# Designing a minibinder for a CopZ zinc binding domain-containing protein

The surface covered by this binder is a patchwork of strands, loops and short stretches of helix, with greasy side chains lying among charged ones. It belongs to a bacterial CopZ zinc binding domain-containing protein, and the binder is a 70-residue miniprotein. Every structure and binding outcome here comes from computation, not from experiment.

The target sequence: MEKELFKKCNCCGSTWRSIDDFLSDPAIKLIGYQANFVELELGLFLFNHSCGSTMSIEVQTFSHLYDGPFFKKRMTGSPTCQGLCIKRHELGRCPTECECAYVREVMQIIQAWPKKSHVHASG

The starting binder: MRVRRMVAVEKDENGKLKLFLLDEKTKDISSELPEDLIPKVLEILKKVGLEESMIEPGDWFSIPLEIEEN

Here is the predicted structure of the unmutated complex.
């Protein structure tokens, strides 16, 4: 009988069965984003695990979590672009109507994902 | 044979661009690529609106790149 596998930590061997299992785990924290300016879906979200490792997962794994709006024009390098996407640790929302902005909306969803309690959870 | 690989781009503290091959499975850095690929990388970046002068030390991103593998 095969169990579902979403992700495995290669350092400590921890596994997660689904996106919700992963994002709700208090040991997992979104800490960065490595943008791919040619293929936005192949950019990497960087997650820290409590074991001390960092895991990279492609944007396309999570892009379905966001249902729009989407913009067609790439604003990279324009006067209105704040350059957030080349800053590894910048996780904030994009203020510009840019083709890249949906990725940062996905990051907001990830950052707001409900976490399972591991403190004061005796009930 | 030409294959498409993901390549990480970083500007080091001396202002030099470095290129790293990303492991297809883990997405971790696997090896450094030669500097002679930098002009092609800069061409690709310019097409998406990113010029070298916009990249500061410590900045980090990736692009797909076709490379020769034997």

At the outset, the binder's strand 3 runs along target residues Q34 to E39 and also reaches I86, K87 and R88. Binder V48, L50 and F61 gather around target F37. Salt bridges link binder R4 to target E39, binder K27 to target E58, and binder E56 and D59 to target K87.

Each mutant carries substitutions in the binder and is compared with the working design, meaning the best one so far.

## Around the target's K87 and R88

How is predicted binding affected by L22A/D59Q? Very negatively, and the starting binder remains the working design. Binder L22, on strand 2, only grazes target Q34 and L44, while D59 lies against target I86 and pairs with K87. The mutant has no reliable modelled placement. Glutamine removes the charge behind that salt bridge, and alanine may leave a hollow in the binder, so either could be responsible.

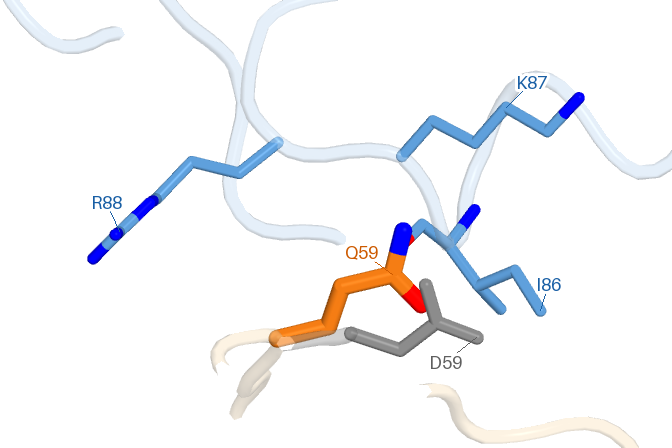
Binder D59Q near target I86, K87 and R88, with the old side chain in gray, the new one in orange and target residues in blue. Here and below, any dashes link polar atoms that lie close in one sampled model; only those that persist from model to model count as bonds in the text.

What might I44P/E56W do to the binder's recognition of the target? Predicted recognition suffers badly, and the mutant is set aside. Binder I44 hardly reaches target V38, but it sits in helix 1, where proline would interrupt backbone hydrogen bonding. Tryptophan at loop position 56 cannot keep the salt bridge to target K87. With no dependable model of the complex, both explanations stay open.

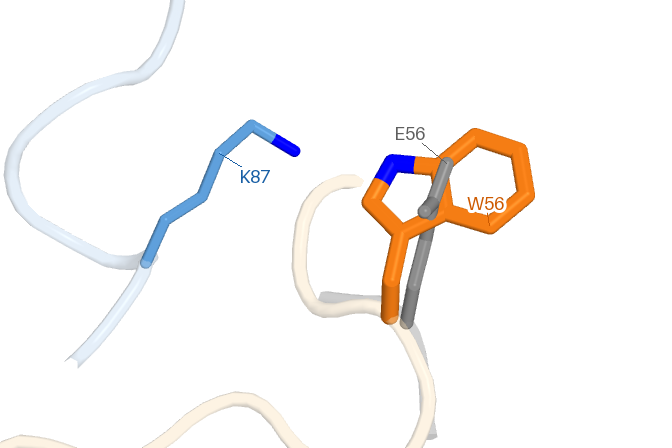
Binder E56W beside target K87.

Can you say what D59E does to the interaction with the target? It is predicted to tighten it, and this mutant becomes the working design. Aspartate paired with target K87. Glutamate, one carbon longer, rests against K87 while forming a salt bridge with target R88 and a hydrogen bond to its backbone. That reach seems to outweigh the loss of binder W60's backbone hydrogen bond to target I86 and its contact with R88.

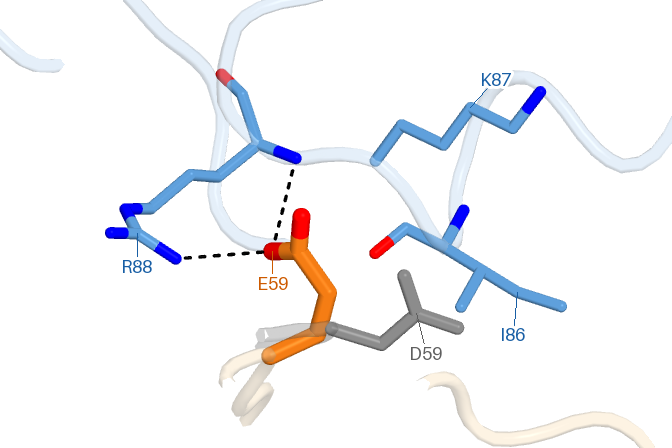
Binder D59E with target I86, K87 and R88.

## Strand 3 and the supporting helix

What is the expected binding outcome of D28E/W60R? Probably much improved binding, and both substitutions are carried forward. Binder loop residue D28 has no lasting contact, and E28 merely brushes target T54. On strand 3, W60 lay against target Q34, whereas R60 also hydrogen-bonds to it and lies along target R88, despite their like charges. Binder S62 gains a hydrogen bond to Q34 and a contact with target N36. Arginine's polar tip plausibly suits the glutamine, though neither substitution is tested alone.

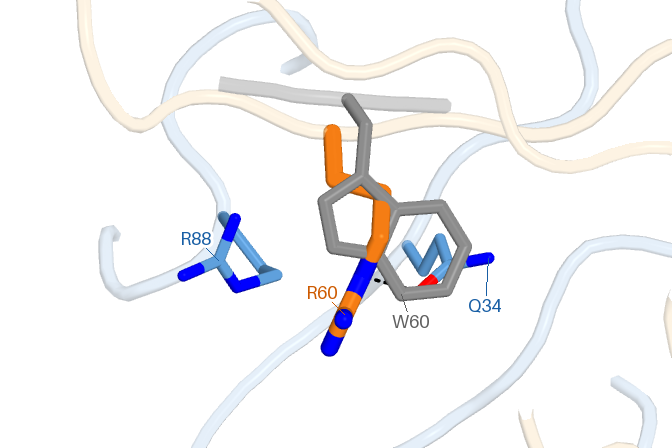
Binder W60R with target Q34 and R88.

How does I38V affect modelled binding? Very negatively, so I38 stays. Neither isoleucine nor valine at this helix 1 position keeps contact with the target, so direct contacts cannot explain the result. Elsewhere, binder S62 leaves target Q34 and N36 and hydrogen-bonds to the backbone of A35, while binder I63 settles against target V38. Perhaps removing one methyl group alters the binder's internal packing enough to shift strand 3.

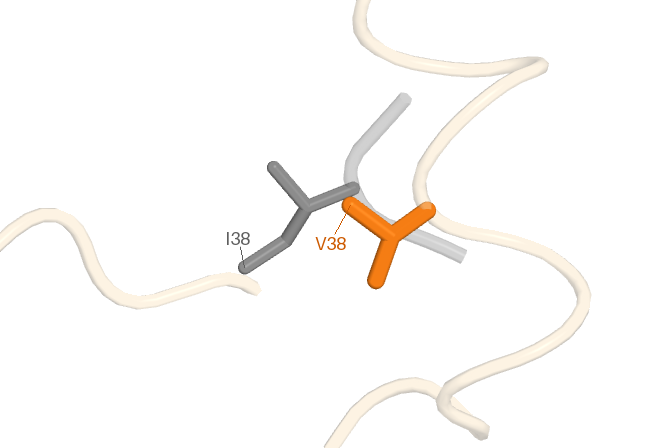
Binder I38V, with no target residue close enough to be drawn.

Can you work out the effect of M54I/E56K/R60W on recognition? Predicted recognition suffers severely, and the working design stands. Binder M54 lay against target G77, E56 was just within reach of target K87, and R60 hydrogen-bonded to target Q34. The mutant has no trustworthy placement. Lysine brings positive charge toward K87, and restoring tryptophan may undo the bond to Q34, but neither effect can be separated from the change at 54.

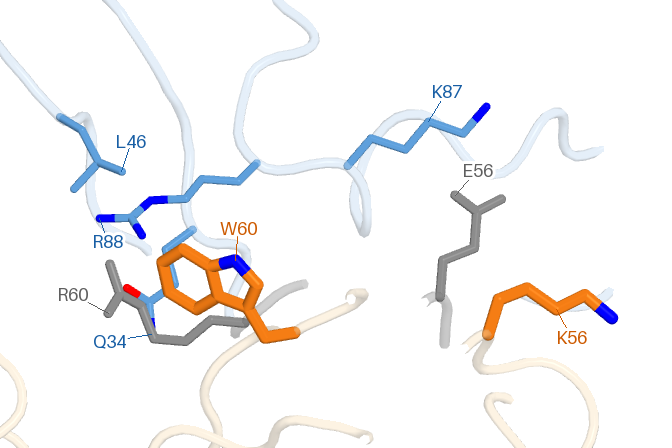
Binder R60W and E56K with target Q34, L46, K87 and R88.

What does R4Q/E56A/E59T do to the interaction? It loosens it greatly in the model, and none of these is kept. Binder Q4, on strand 1, gives up arginine's salt bridge and scarcely meets target E39. Binder A56 loses a faint contact with target K87. T59 still touches target I86, but no longer lies on K87 or bonds to the R88 backbone. Binder G58 also releases R88, and S62 leaves target Q34 and N36, suggesting a disturbance that spreads along strand 3.

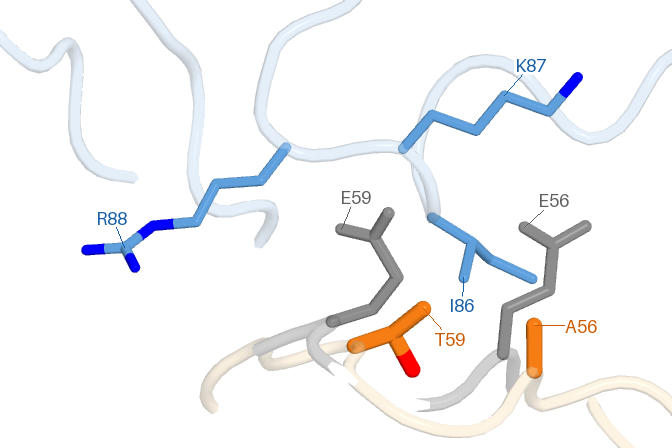
Binder E59T and E56A with target I86, K87 and R88.

## The binder's loops and strand 1

What binding outcome should we expect from G49N? Probably unchanged binding, so the working design keeps its glycine. Both residues only skim target T76 and G77 from the loop after helix 1. Asparagine can adopt some of the backbone shapes that glycine favors, which may be why it fits without adding anything.

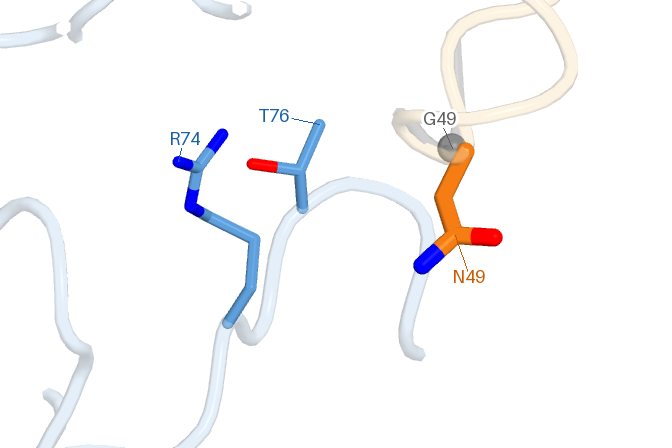
Binder G49N near target R74 and T76.

How is computed binding affected by R4N/M54V/E59D? Very negatively, and the mutant is dropped. It replaces the binder's partner for target E39, shortens the side chain resting on target G77, and trims the glutamate that reaches the backbone of target R88. No convincing complex emerges. The return to aspartate reverses an earlier predicted gain, but the starting binder docked with D59, so the other substitutions may well contribute.

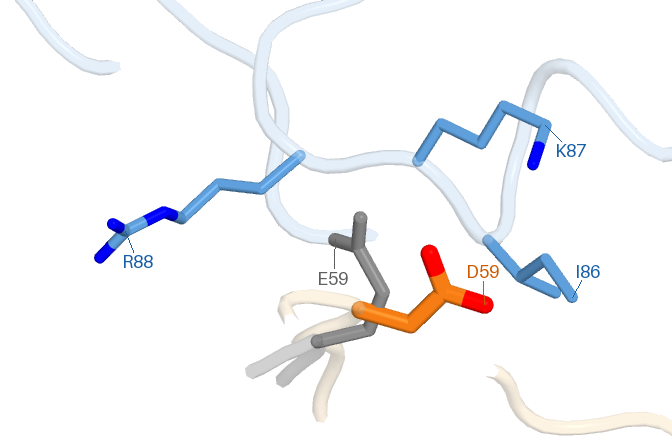
Binder E59D with target I86, K87 and R88.

How might G49N/I63V change recognition of the target? Predicted recognition looks essentially the same, and the working design is retained. Binder N49 again skims target T76 and G77. On strand 3, I63 only brushed target N36 and V38, and valine loses even that. Binder M54 moves from target G77 to I86. These marginal contacts appear to be adjustable.

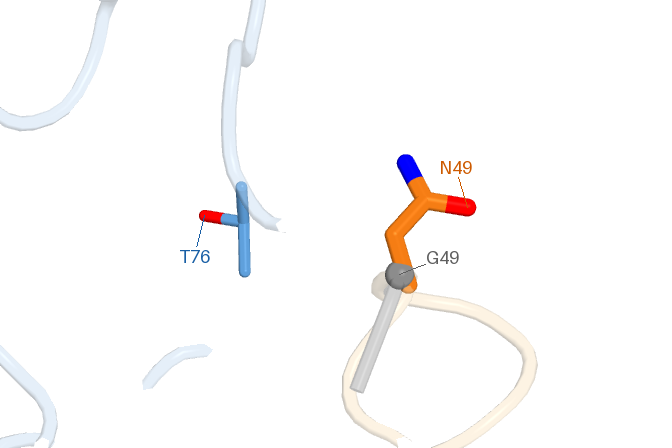
Binder G49N near target T76.

Can you say what A8S does to the interaction? Nothing notable: the modelled interaction holds, and the substitution is not adopted here. Alanine on binder strand 1 is just in range of target Q34, and serine's hydroxyl adds a hydrogen bond to it. A new bond need not bring a gain, perhaps because both partners must give up water to form it.

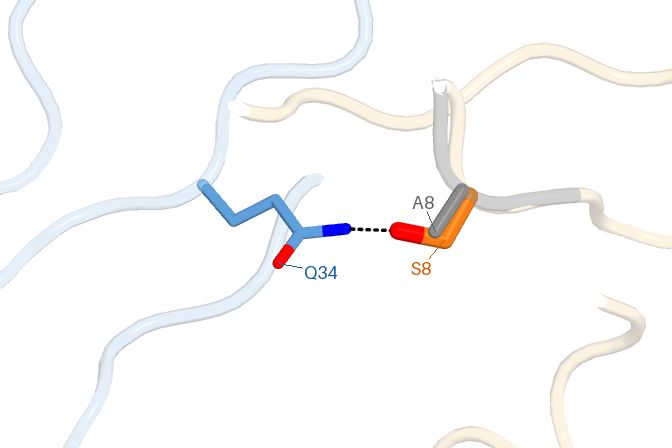
Binder A8S beside target Q34.

What is the expected outcome of R4E/K27E/V48T? Probably unchanged binding, which leaves the working design in place. Binder E4 now faces target E39, and E27 faces target E58, so both salt bridges become encounters between like charges. Yet E27 still rests on target L44 and E58, and T48, similar in shape to valine, still covers target F37 and V38. Binder P64 also gains contact with E39. The salt bridges seem dispensable in this combination, possibly because water screens the charges.

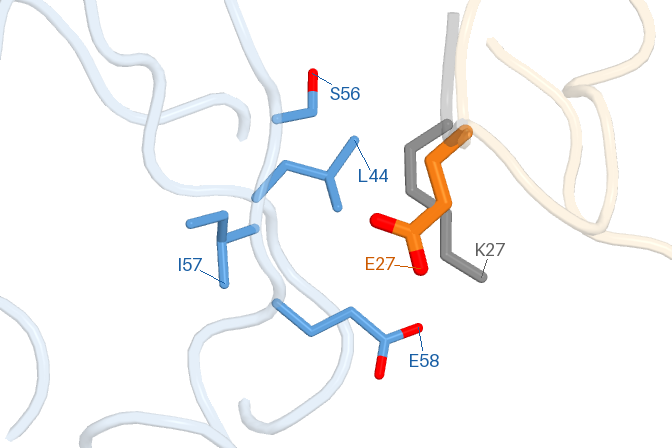
Binder K27E with target L44, S56, I57 and E58.

How is predicted binding affected by R4E/T26L/L50K? Very negatively, and these substitutions are discarded. The model cannot place this mutant with confidence. Binder R4 paired with target E39, but its reversal has just been tolerated, and T26 only grazed target N10 and S56. L50, however, nestled among target F37, T76 and I86. Putting a charge into that largely hydrophobic patch is the likeliest cause, though it is not isolated.

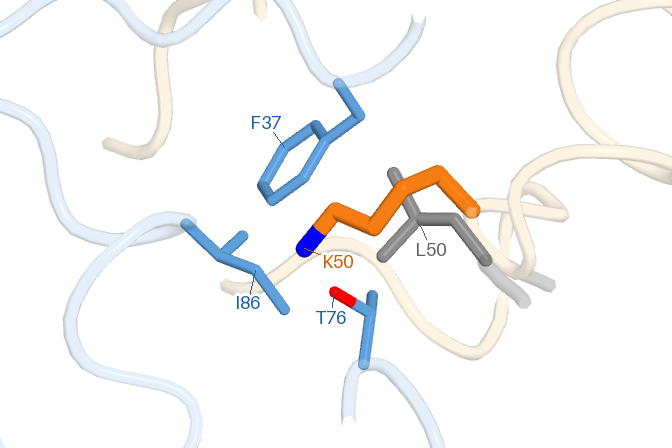
Binder L50K, laid onto the earlier design's pose, with target F37, T76 and I86.

## From the target's Q34 across to R88

What effect would L22Y/E56T/E59A have on recognition? Predicted recognition suffers greatly, so the working design continues. Binder Y22 does more than leucine did, hydrogen-bonding to target Q34 and resting on L44. T56 trades a glancing contact with target K87 for one with I86. A59 touches I86 but lets go of K87 and the R88 backbone, and binder G58 and R60 lose R88 too. That loss may outweigh tyrosine's contacts and the new bonds from binder S62 to the backbone of target A35 and F37.

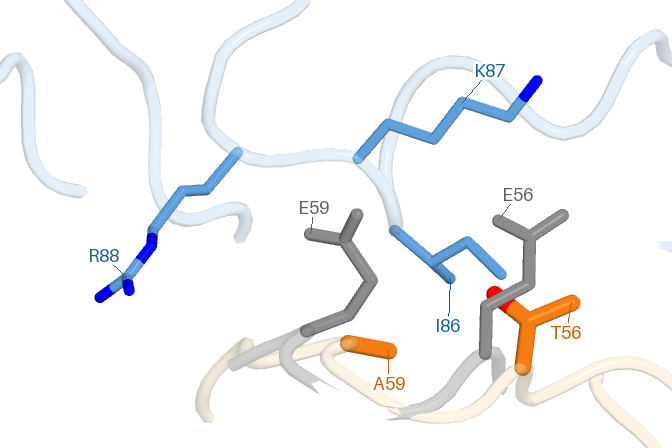
Binder E59A and E56T with target I86, K87 and R88.

What does G49S/E59K do to the interaction? It is predicted to loosen it sharply, leaving no credible complex, and neither substitution is kept. Binder G49 only skimmed target T76 and G77 and has tolerated asparagine, although serine may behave differently. The stronger suspect is K59, which puts a positive charge where glutamate engaged the positive target residues K87 and R88.

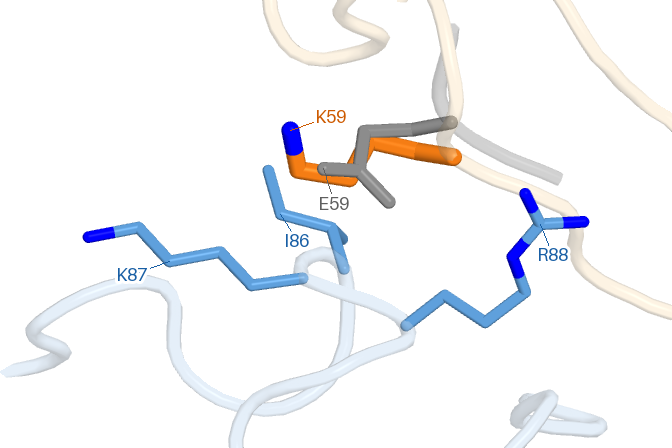
Binder E59K with target I86, K87 and R88.

What is the expected binding outcome of A8S/L22I/F61L? Probably improved binding, and this mutant becomes the working design. Binder S8 again hydrogen-bonds to target Q34, while I22, like leucine, only brushes Q34 and L44. F61 lay on target A35 and F37, whereas the smaller L61 fits against F37 and I86, with a backbone hydrogen bond to Q34. Binder K27 exchanges its contact with target L44 for a backbone hydrogen bond to S56. Since A8S alone made little difference, the gain likely involves F61L, L22I or the combination.

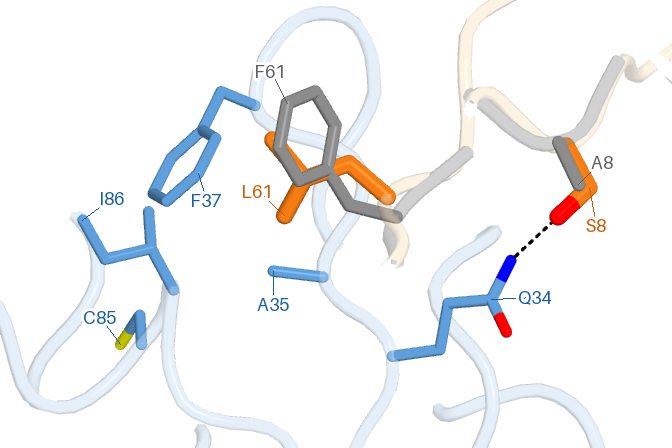
Binder F61L and A8S with target Q34, A35, F37, C85 and I86.

## The whole interface

The best design overall carries A8S/L22I/D28E/D59E/W60R/F61L. Its interface is modelled with confidence, and it is predicted to bind far better than the starting binder.

Its sequence: MRVRRMVSVEKDENGKLKLFLIDEKTKEISSELPEDLIPKVLEILKKVGLEESMIEPGERLSIPLEIEEN

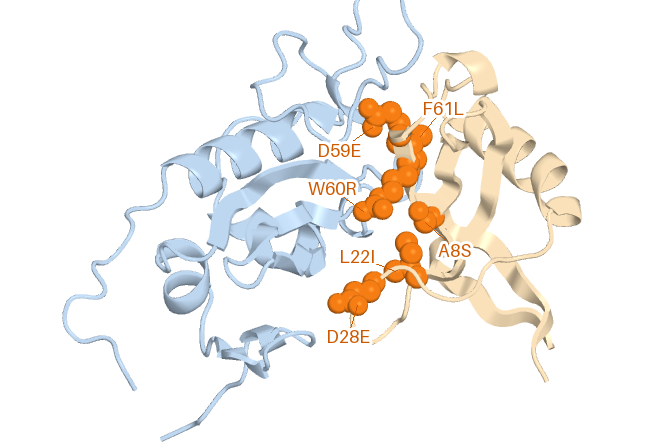
The final complex, with the target in pale blue, the binder in pale orange and the side chains that differ from the start as orange spheres.

The predictions favor a binder whose strand 3 holds both the target's Q34–V38 stretch and its I86–R88 segment. At binder position 59 they favor glutamate, which is acidic and long enough to engage target R88. Every mutant that replaces it fares far worse, though always alongside other substitutions. The favored designs also offer polar partners to target Q34 through binder R60 and S62, and cover target F37 and I86 with hydrophobic side chains, with leucine at 50 and 61 in the best of them.

The models are more forgiving of asparagine at binder position 49, valine at 63, threonine at 48 and reversed charges at 4 and 27, at least in the combinations tried. They argue for keeping binder I38, although it makes no steady contact with the target. More tentatively, they argue against proline in helix 1, a charge at position 50, and lysine at 56 or 59 facing the target's K87 and R88.